How does a small helical protein grip a surface made mostly of loops, where nonpolar side chains lie among polar groups and exposed backbone? It has to cover the greasy patches while making up for the hydrogen bonds to water that the polar groups lose. That is the problem posed by this site on a high-potential iron-sulfur protein from Burkholderiales.

The target sequence: MQASRRHFMIIAASLASTAMLSKESWADAPVLSESDPTAQALGYKADASQVDKTKYPKYQTGQVCINCQLYQGKPGSANGPCPIYGGKLVNAKGWCSAYVKKT

The starting design, an 89-residue minibinder: SSKDMAKKILKKVKKFLEKVIDIYEKAGKKVPKDLDKLLKMVEKHIEDPDDEAEAKVIKEQIKKFARKKVKKDGADEEKLKEAEDELDQ

Co-folded model of the target and the binder:
């Protein structure tokens, strides 16, 4: 008696329900604009190559949101939430002065 | 100097984040990984802060994050307010 794919699918759906509740705050998040006052104060650029290295001499080529400790987007994503911007979506190729390398 | 003031602000933000983590631990709740990640970012900025204005922005954004997260997780908002008051002293 294979008790069955129905029981397995129910269990899998139960586990996914928890993940879906966590996902709610992501689906409604606006995209962070470079004109945002917080973004300007932290030097955010949607393209890290546009960072003002004179103002932010700590910036190093290769530092981008997708490899930042704070980035909450999925691997390979084009953008994702960042907690320093209240969960607004930062560009994966962007950068700001709150950058900290992911370990 | 502006960097000295930035460092002082960020050290208070570090203590605030530690108190928020403690709120979760004493309630037996799972500590959000984002709090640990924000703490690591603050610790890095203490080593070489930019300026006072940036530190104040980081402080206000971390306060906003903590309010939203503590409320969403049903953690102790009264203890959070006490920690915020200490941060703003």
């Amino acid at each position: 008696m294979q008790a069955s794919r129905r029981h397995f699918m129910i269990i899998a759906a139960s586990l996914a329900s928890t993940a879906m509740l966590s996902k709610e705050s992501w689906a409604d998040a606006p995209v962070l604009s470079e004109s945002d006052p917080t973004a300007q104060a932290l030097g955010y650029k949607a393209d890290a190559s546009q960072v003002d290295k004179t103002k932010y001499p700590k910036y190093q080529t290769g530092q981008v949101c997708i490899n930042c400790q704070l980035y909450q987007g999925k691997p390979g994503s084009a953008n994702g939430p960042c907690p320093i911007y209240g969960g607004k979506l930062v560009n994966a190729k962007g950068w700001c002065s709150a950058y900290v390398k992911k370990t | 100097s502006s960097k000295d003031m930035a460092k002082k602000i960020l050290k208070k933000v570090k203590k605030f984040l530690e108190k928020v983590i403690d709120i979760y631990e004493k309630a037996g709740k799972k500590v959000p990984k984002d709090l640990d990640k924000l703490l690591k970012m603050v610790e890095k900025h203490i080593e070489d802060p930019d300026d006072e204005a940036e530190a104040k922005v980081i402080k206000e954004q971390i306060k906003k994050f903590a309010r939203k997260k503590v409320k969403k997780d049903g953690a102790d908002e009264e203890k959070l307010k006490e920690a915020e008051d200490e941060l703003d002293q």

All structures and binding effects described here are predicted by computation, and none is measured. Each round makes substitutions in the best binder so far, called the incumbent.

What happens when the binder's Lys37, in helix 2, changes to Leu?

Result: a large predicted loss. Lys37 rests against the target's Gln69, and with Leu the binder has no dependable placement. A long side chain with a polar tip may suit that amide neighbour better than a branched hydrocarbon does.

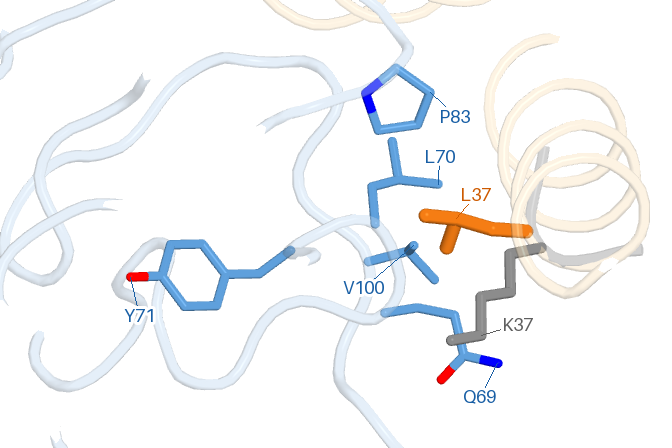
Lys37 to Leu near the target's Gln69 and Leu70, with the old side chain gray, the new one orange and target residues blue. Throughout, dashed lines are the polar contacts of just the one model drawn; the description keeps to bonds found in a majority of the models.

What about Leu38 to Ala in helix 2, together with Lys72 to Arg in helix 3?

Result: the pair is predicted to be tolerated, but brings no advantage and is not kept. Leu38 lies against the target's Leu70 and Pro83, whereas Ala only grazes Leu70. Binder position 72 makes no lasting contact either way. New contacts may offset the lost packing: the binder's Asp50 leans on target Lys58, and its Lys68 hydrogen-bonds to the backbone of target Gly86.

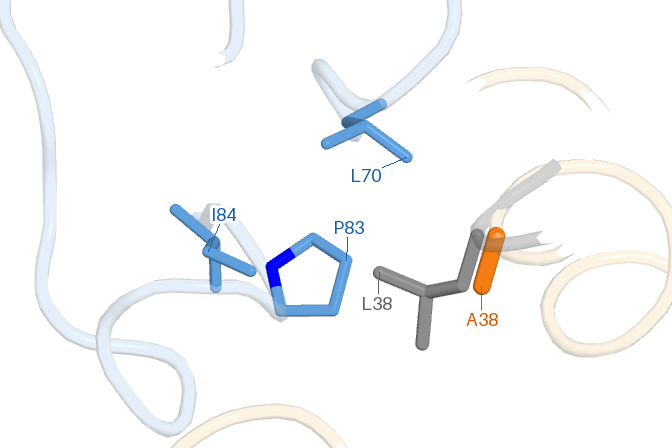
Leu38 to Ala beside the target's Leu70, Pro83 and Ile84.

How does the binder respond to Lys72 to Gly?

Result: predicted affinity falls sharply. No clear binding arrangement emerges, although Lys72 has no lasting target contact to lose. Glycine's flexibility may weaken helix 3.

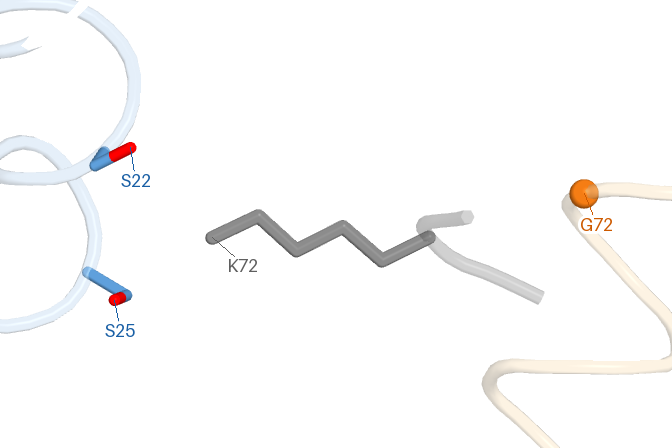
Lys72 to Gly, with the target's Ser22 and Ser25.

What follows from Lys40 to Met in helix 2?

Result: a much poorer predicted binder. Lys40 hydrogen-bonds to the target's Thr103, and the variant cannot be placed reliably. Met has similar reach but lacks the amino group, which may account for the loss.

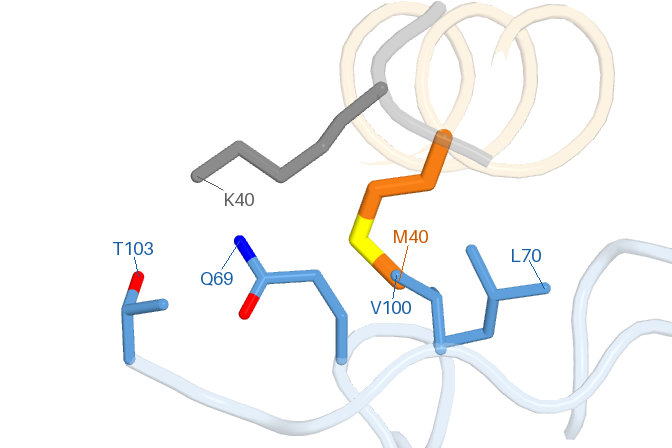
Lys40 to Met near the target's Val100 and Thr103.

And Ala27 to Gln, in helix 1?

Result: this is predicted to be very damaging. Ala27 has no persistent partner on the target, so the contacts do not explain why the modelled complex becomes uncertain.

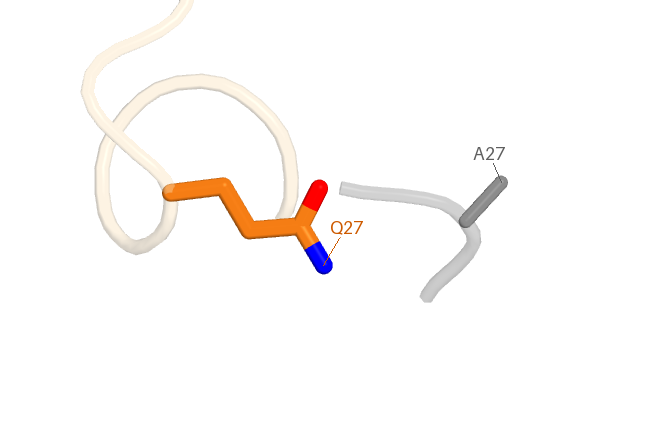
Ala27 to Gln, with no target residue close enough to be drawn.

What if Leu38 to Ala is paired with His45 to Tyr, also in helix 2?

Result: predicted affinity decreases greatly, and no convincing complex forms. Besides the packing of Leu38, the pair puts at risk His45, which hydrogen-bonds to the backbone of target Ser97 and sits against target Ala98. Since Ala38 is tolerated alongside Arg72, suspicion falls on the bulkier Tyr, though it is not tested alone.

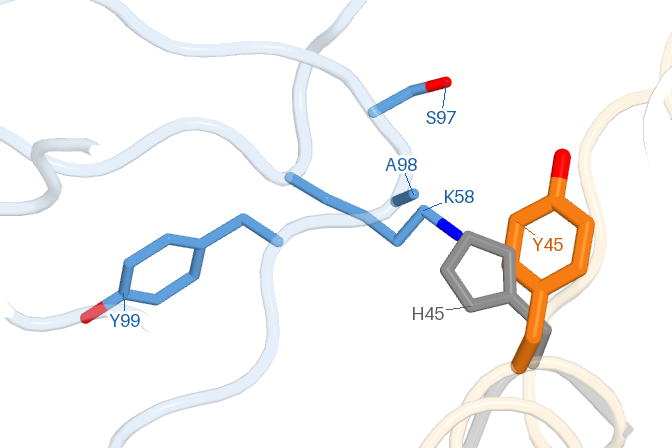
His45 to Tyr beside the target's Ser97, Ala98 and Tyr99.

How do Asp34 to Asn in helix 2 and Gln61 to Arg in helix 3 fare together?

Result: a large predicted loss. In the incumbent, Asp34 hydrogen-bonds to target Gln72, while Gln61 nestles against target Thr38 and Ile84 and hydrogen-bonds to the latter's backbone. The variant shifts on the target: Asn34 holds no steady contact, and Arg61 merely brushes the target's Leu15, Pro83 and Gly86. Either substitution could be responsible.

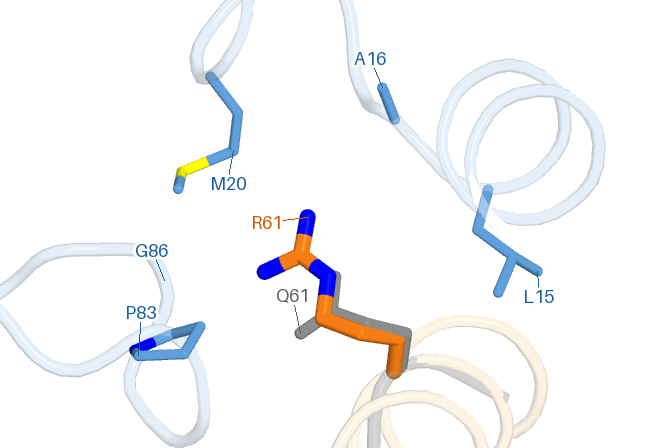
Gln61 to Arg, with the target's Leu15, Pro83 and Gly86.

What does Lys37 to Leu do in the company of Lys68 to Asn, in helix 3?

Result: predicted affinity falls steeply, leaving the binder's position unresolved. Lys68 only skims target Gly86. Replacing Lys37, the partner of target Gln69, is already damaging alone, and Asn68 offers no rescue.

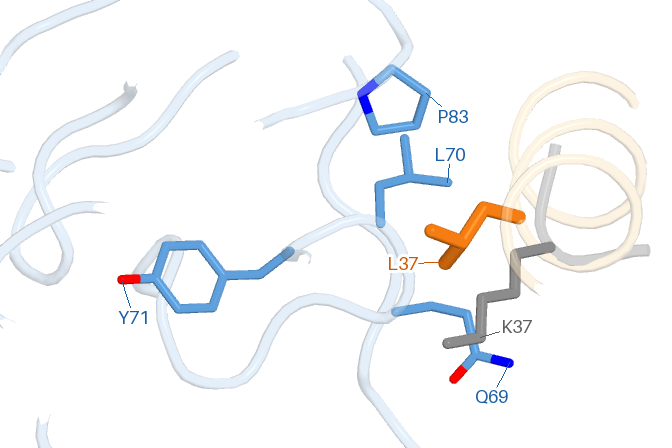
Lys37 to Leu near the target's Gln69, Leu70 and Tyr71.

What comes of two aromatic substitutions, Lys37 to Tyr and Gln61 to Tyr?

Result: a far poorer predicted binder, with no trustworthy fit. Rings replace the flexible side chains that meet the target's Gln69, Thr38 and Ile84. They may be too bulky there, but their effects cannot be separated.

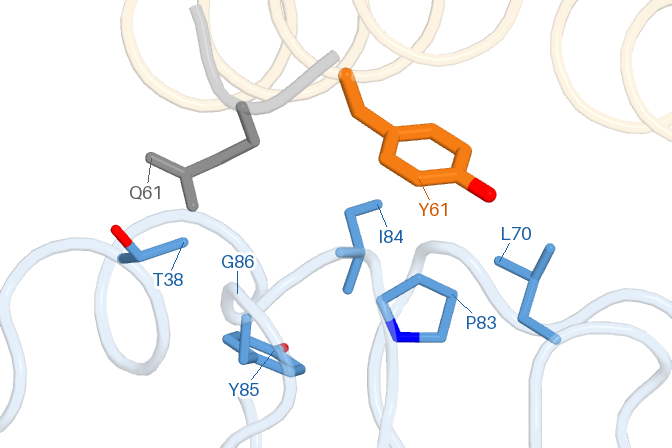
Gln61 to Tyr among the target's Thr38, Pro83 and Ile84.

What is the effect of Val57 to Thr, in helix 3?

Result: a predicted gain, and this variant replaces the starting design as the incumbent. Val57 touches the target's Ala41 and Leu42; Thr keeps both and also meets target Thr38. Thr has nearly the shape of Val, with a hydroxyl replacing a methyl, which may suit this partly polar patch of target helix.

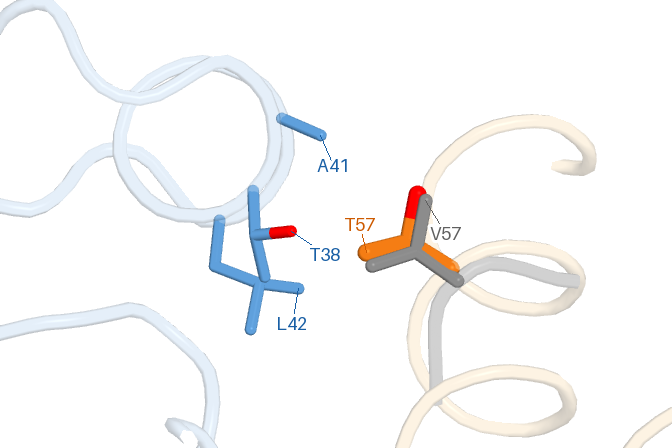
Val57 to Thr beside the target's Thr38, Ala41 and Leu42.

With Thr57 in place, what about Val13 to Gln in helix 1 plus His45 to Lys?

Result: predicted affinity decreases, and the incumbent stands. Lys45 keeps the hydrogen bond to the backbone of target Ser97, but loses the packing on target Ala98 and brings a positive charge close to target Lys58. Added contacts, binder Leu38 on target Pro83 and a salt bridge from binder Asp48 to Lys58, do not compensate. Repulsion is a plausible cause, though Gln13, with no steady target contact, might also disturb the fold.

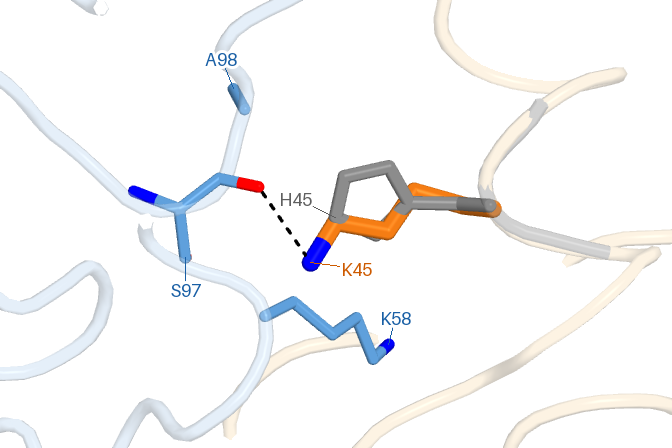
His45 to Lys near the target's Lys58, Ser97 and Ala98.

How does Ile58 to Arg, in helix 3, turn out?

Result: it is predicted to be highly damaging. Ile58 makes only glancing contact with target Leu42, yet the variant finds no settled placement. A long, charged side chain may be hard to house so near the interface.

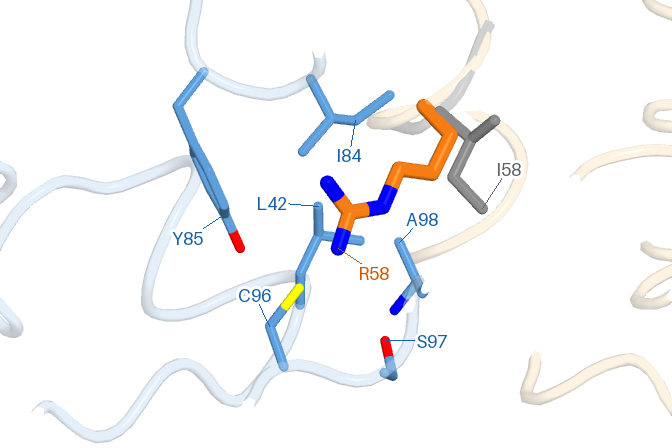
Ile58 to Arg, with the target's Leu42, Ile84 and Tyr85.

What if the next round changes Thr57 to Tyr?

Result: a large predicted loss, with no well-defined complex. The spot against the target's Thr38, Ala41 and Leu42 accepts Val or Thr, so it probably lacks room for a ring.

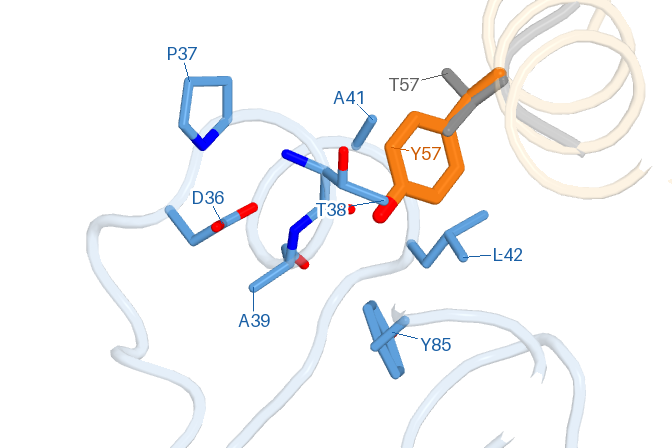
Thr57 to Tyr beside the target's Thr38, Ala41 and Leu42.

And Leu38 to Ile combined with Gln61 to Tyr?

Result: predicted affinity falls a long way, and the docking becomes unreliable. In this incumbent Leu38 contacts target Leu70, and Gln61 still hydrogen-bonds to the backbone of target Ile84. Every round replacing Gln61 fares badly, suggesting that it matters, but each carries a second substitution.

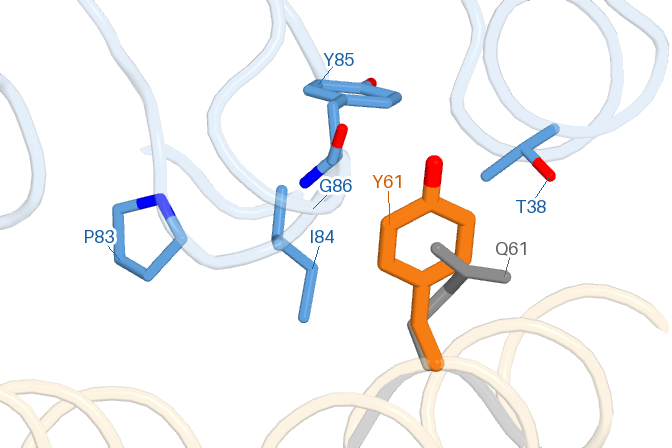
Gln61 to Tyr near the target's Thr38, Ile84 and Tyr85.

What happens with Lys3 to Ser in helix 1 and Leu38 to Phe?

Result: predicted affinity rises, and both substitutions join the incumbent. Where Leu38 reaches only target Leu70, Phe spans the target's Leu70, Pro83 and Ile84, although the binder's Glu54 loses its contact with target Leu42. Binder position 3 has no steady contact before or after. Broader nonpolar coverage is the likelier explanation, but Phe is not tested alone.

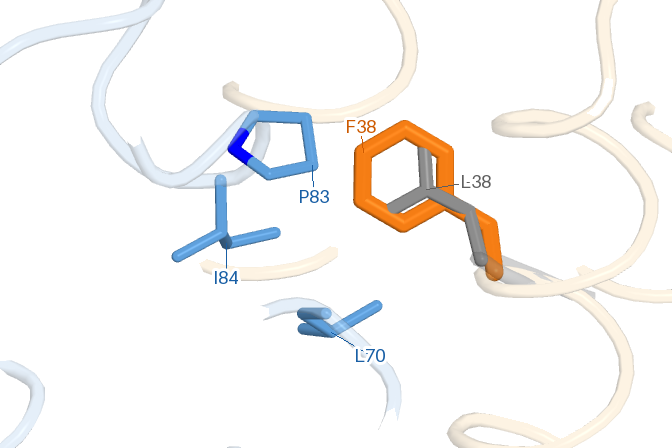
Leu38 to Phe beside the target's Leu70, Pro83 and Ile84.

How does Glu54 to Ile, in helix 3, compare?

Result: a better predicted binder, which becomes the incumbent. Glu54 hydrogen-bonds to target Ser97, whereas Ile presses against that residue. Partly burying a carboxylate may cost more than its hydrogen bond repays.

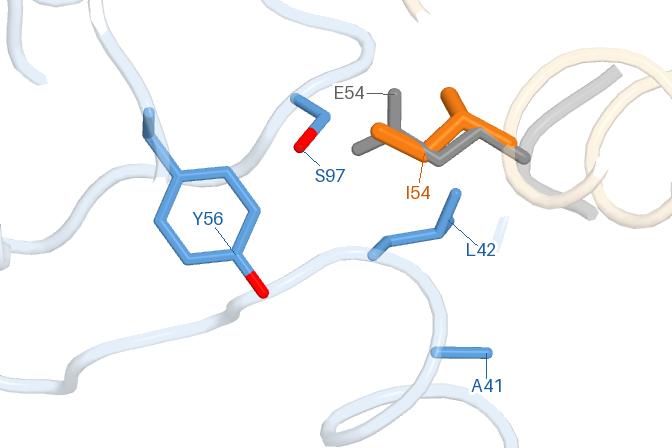
Glu54 to Ile near the target's Leu42, Tyr56 and Ser97.

What does lengthening Asp34 to Glu do?

Result: predicted affinity is essentially unchanged, so Asp stays. Both acids hydrogen-bond to target Gln72 and lie against target Pro83, and the extra methylene appears to add nothing.

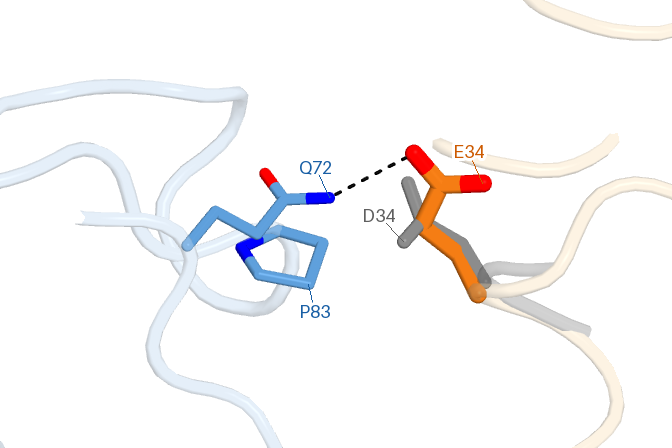
Asp34 to Glu beside the target's Gln72 and Pro83.

The best design overall carries Lys3 to Ser, Leu38 to Phe, Glu54 to Ile and Val57 to Thr. It is a far better predicted binder than the start, and its interface is modelled with confidence.

Its sequence: SSSDMAKKILKKVKKFLEKVIDIYEKAGKKVPKDLDKFLKMVEKHIEDPDDEAIAKTIKEQIKKFARKKVKKDGADEEKLKEAEDELDQ

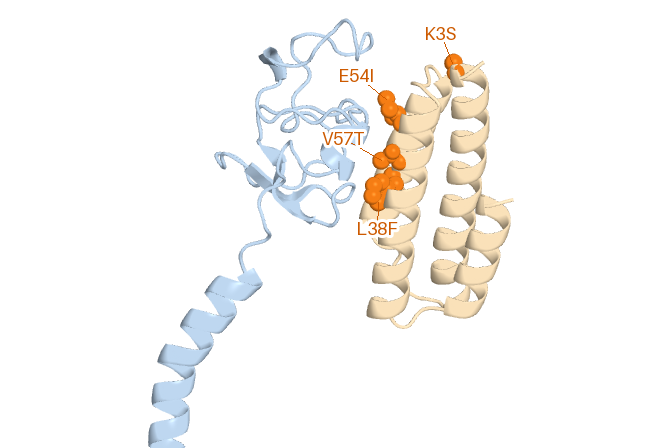
The whole final complex, with the target pale blue, the binder pale orange and side chains that differ from the start as orange spheres.

What, then, does this target want? The predictions favor a nonpolar centre built from binder helices 2 and 3: Phe38 over the target's Leu70, Pro83 and Ile84, Met41 over its Leu70, Ala98 and Val100, and Phe65 on its Pro83. They also favor nonpolar Ile54 against target Ser97 and compact Thr57 against target Ala41 and Leu42.

Around that centre, they favor keeping the polar contacts. The binder's His45 hydrogen-bonds to the target backbone at Ser97 and Tyr99, and its Gln61 does so at Ile84. An acid at binder position 34 meets target Gln72, binder Lys37 meets target Gln69, and the binder's loop residues Asp48 and Asp50 hold target Lys58.

In the binder, the predictions discourage Tyr at 57, Arg at 58, Leu at 37 and Met at 40, and less certainly the replacement of His45 or Gln61. Gly at 72 and Gln at 27 warn that even positions without steady target contacts can cost a great deal of predicted affinity.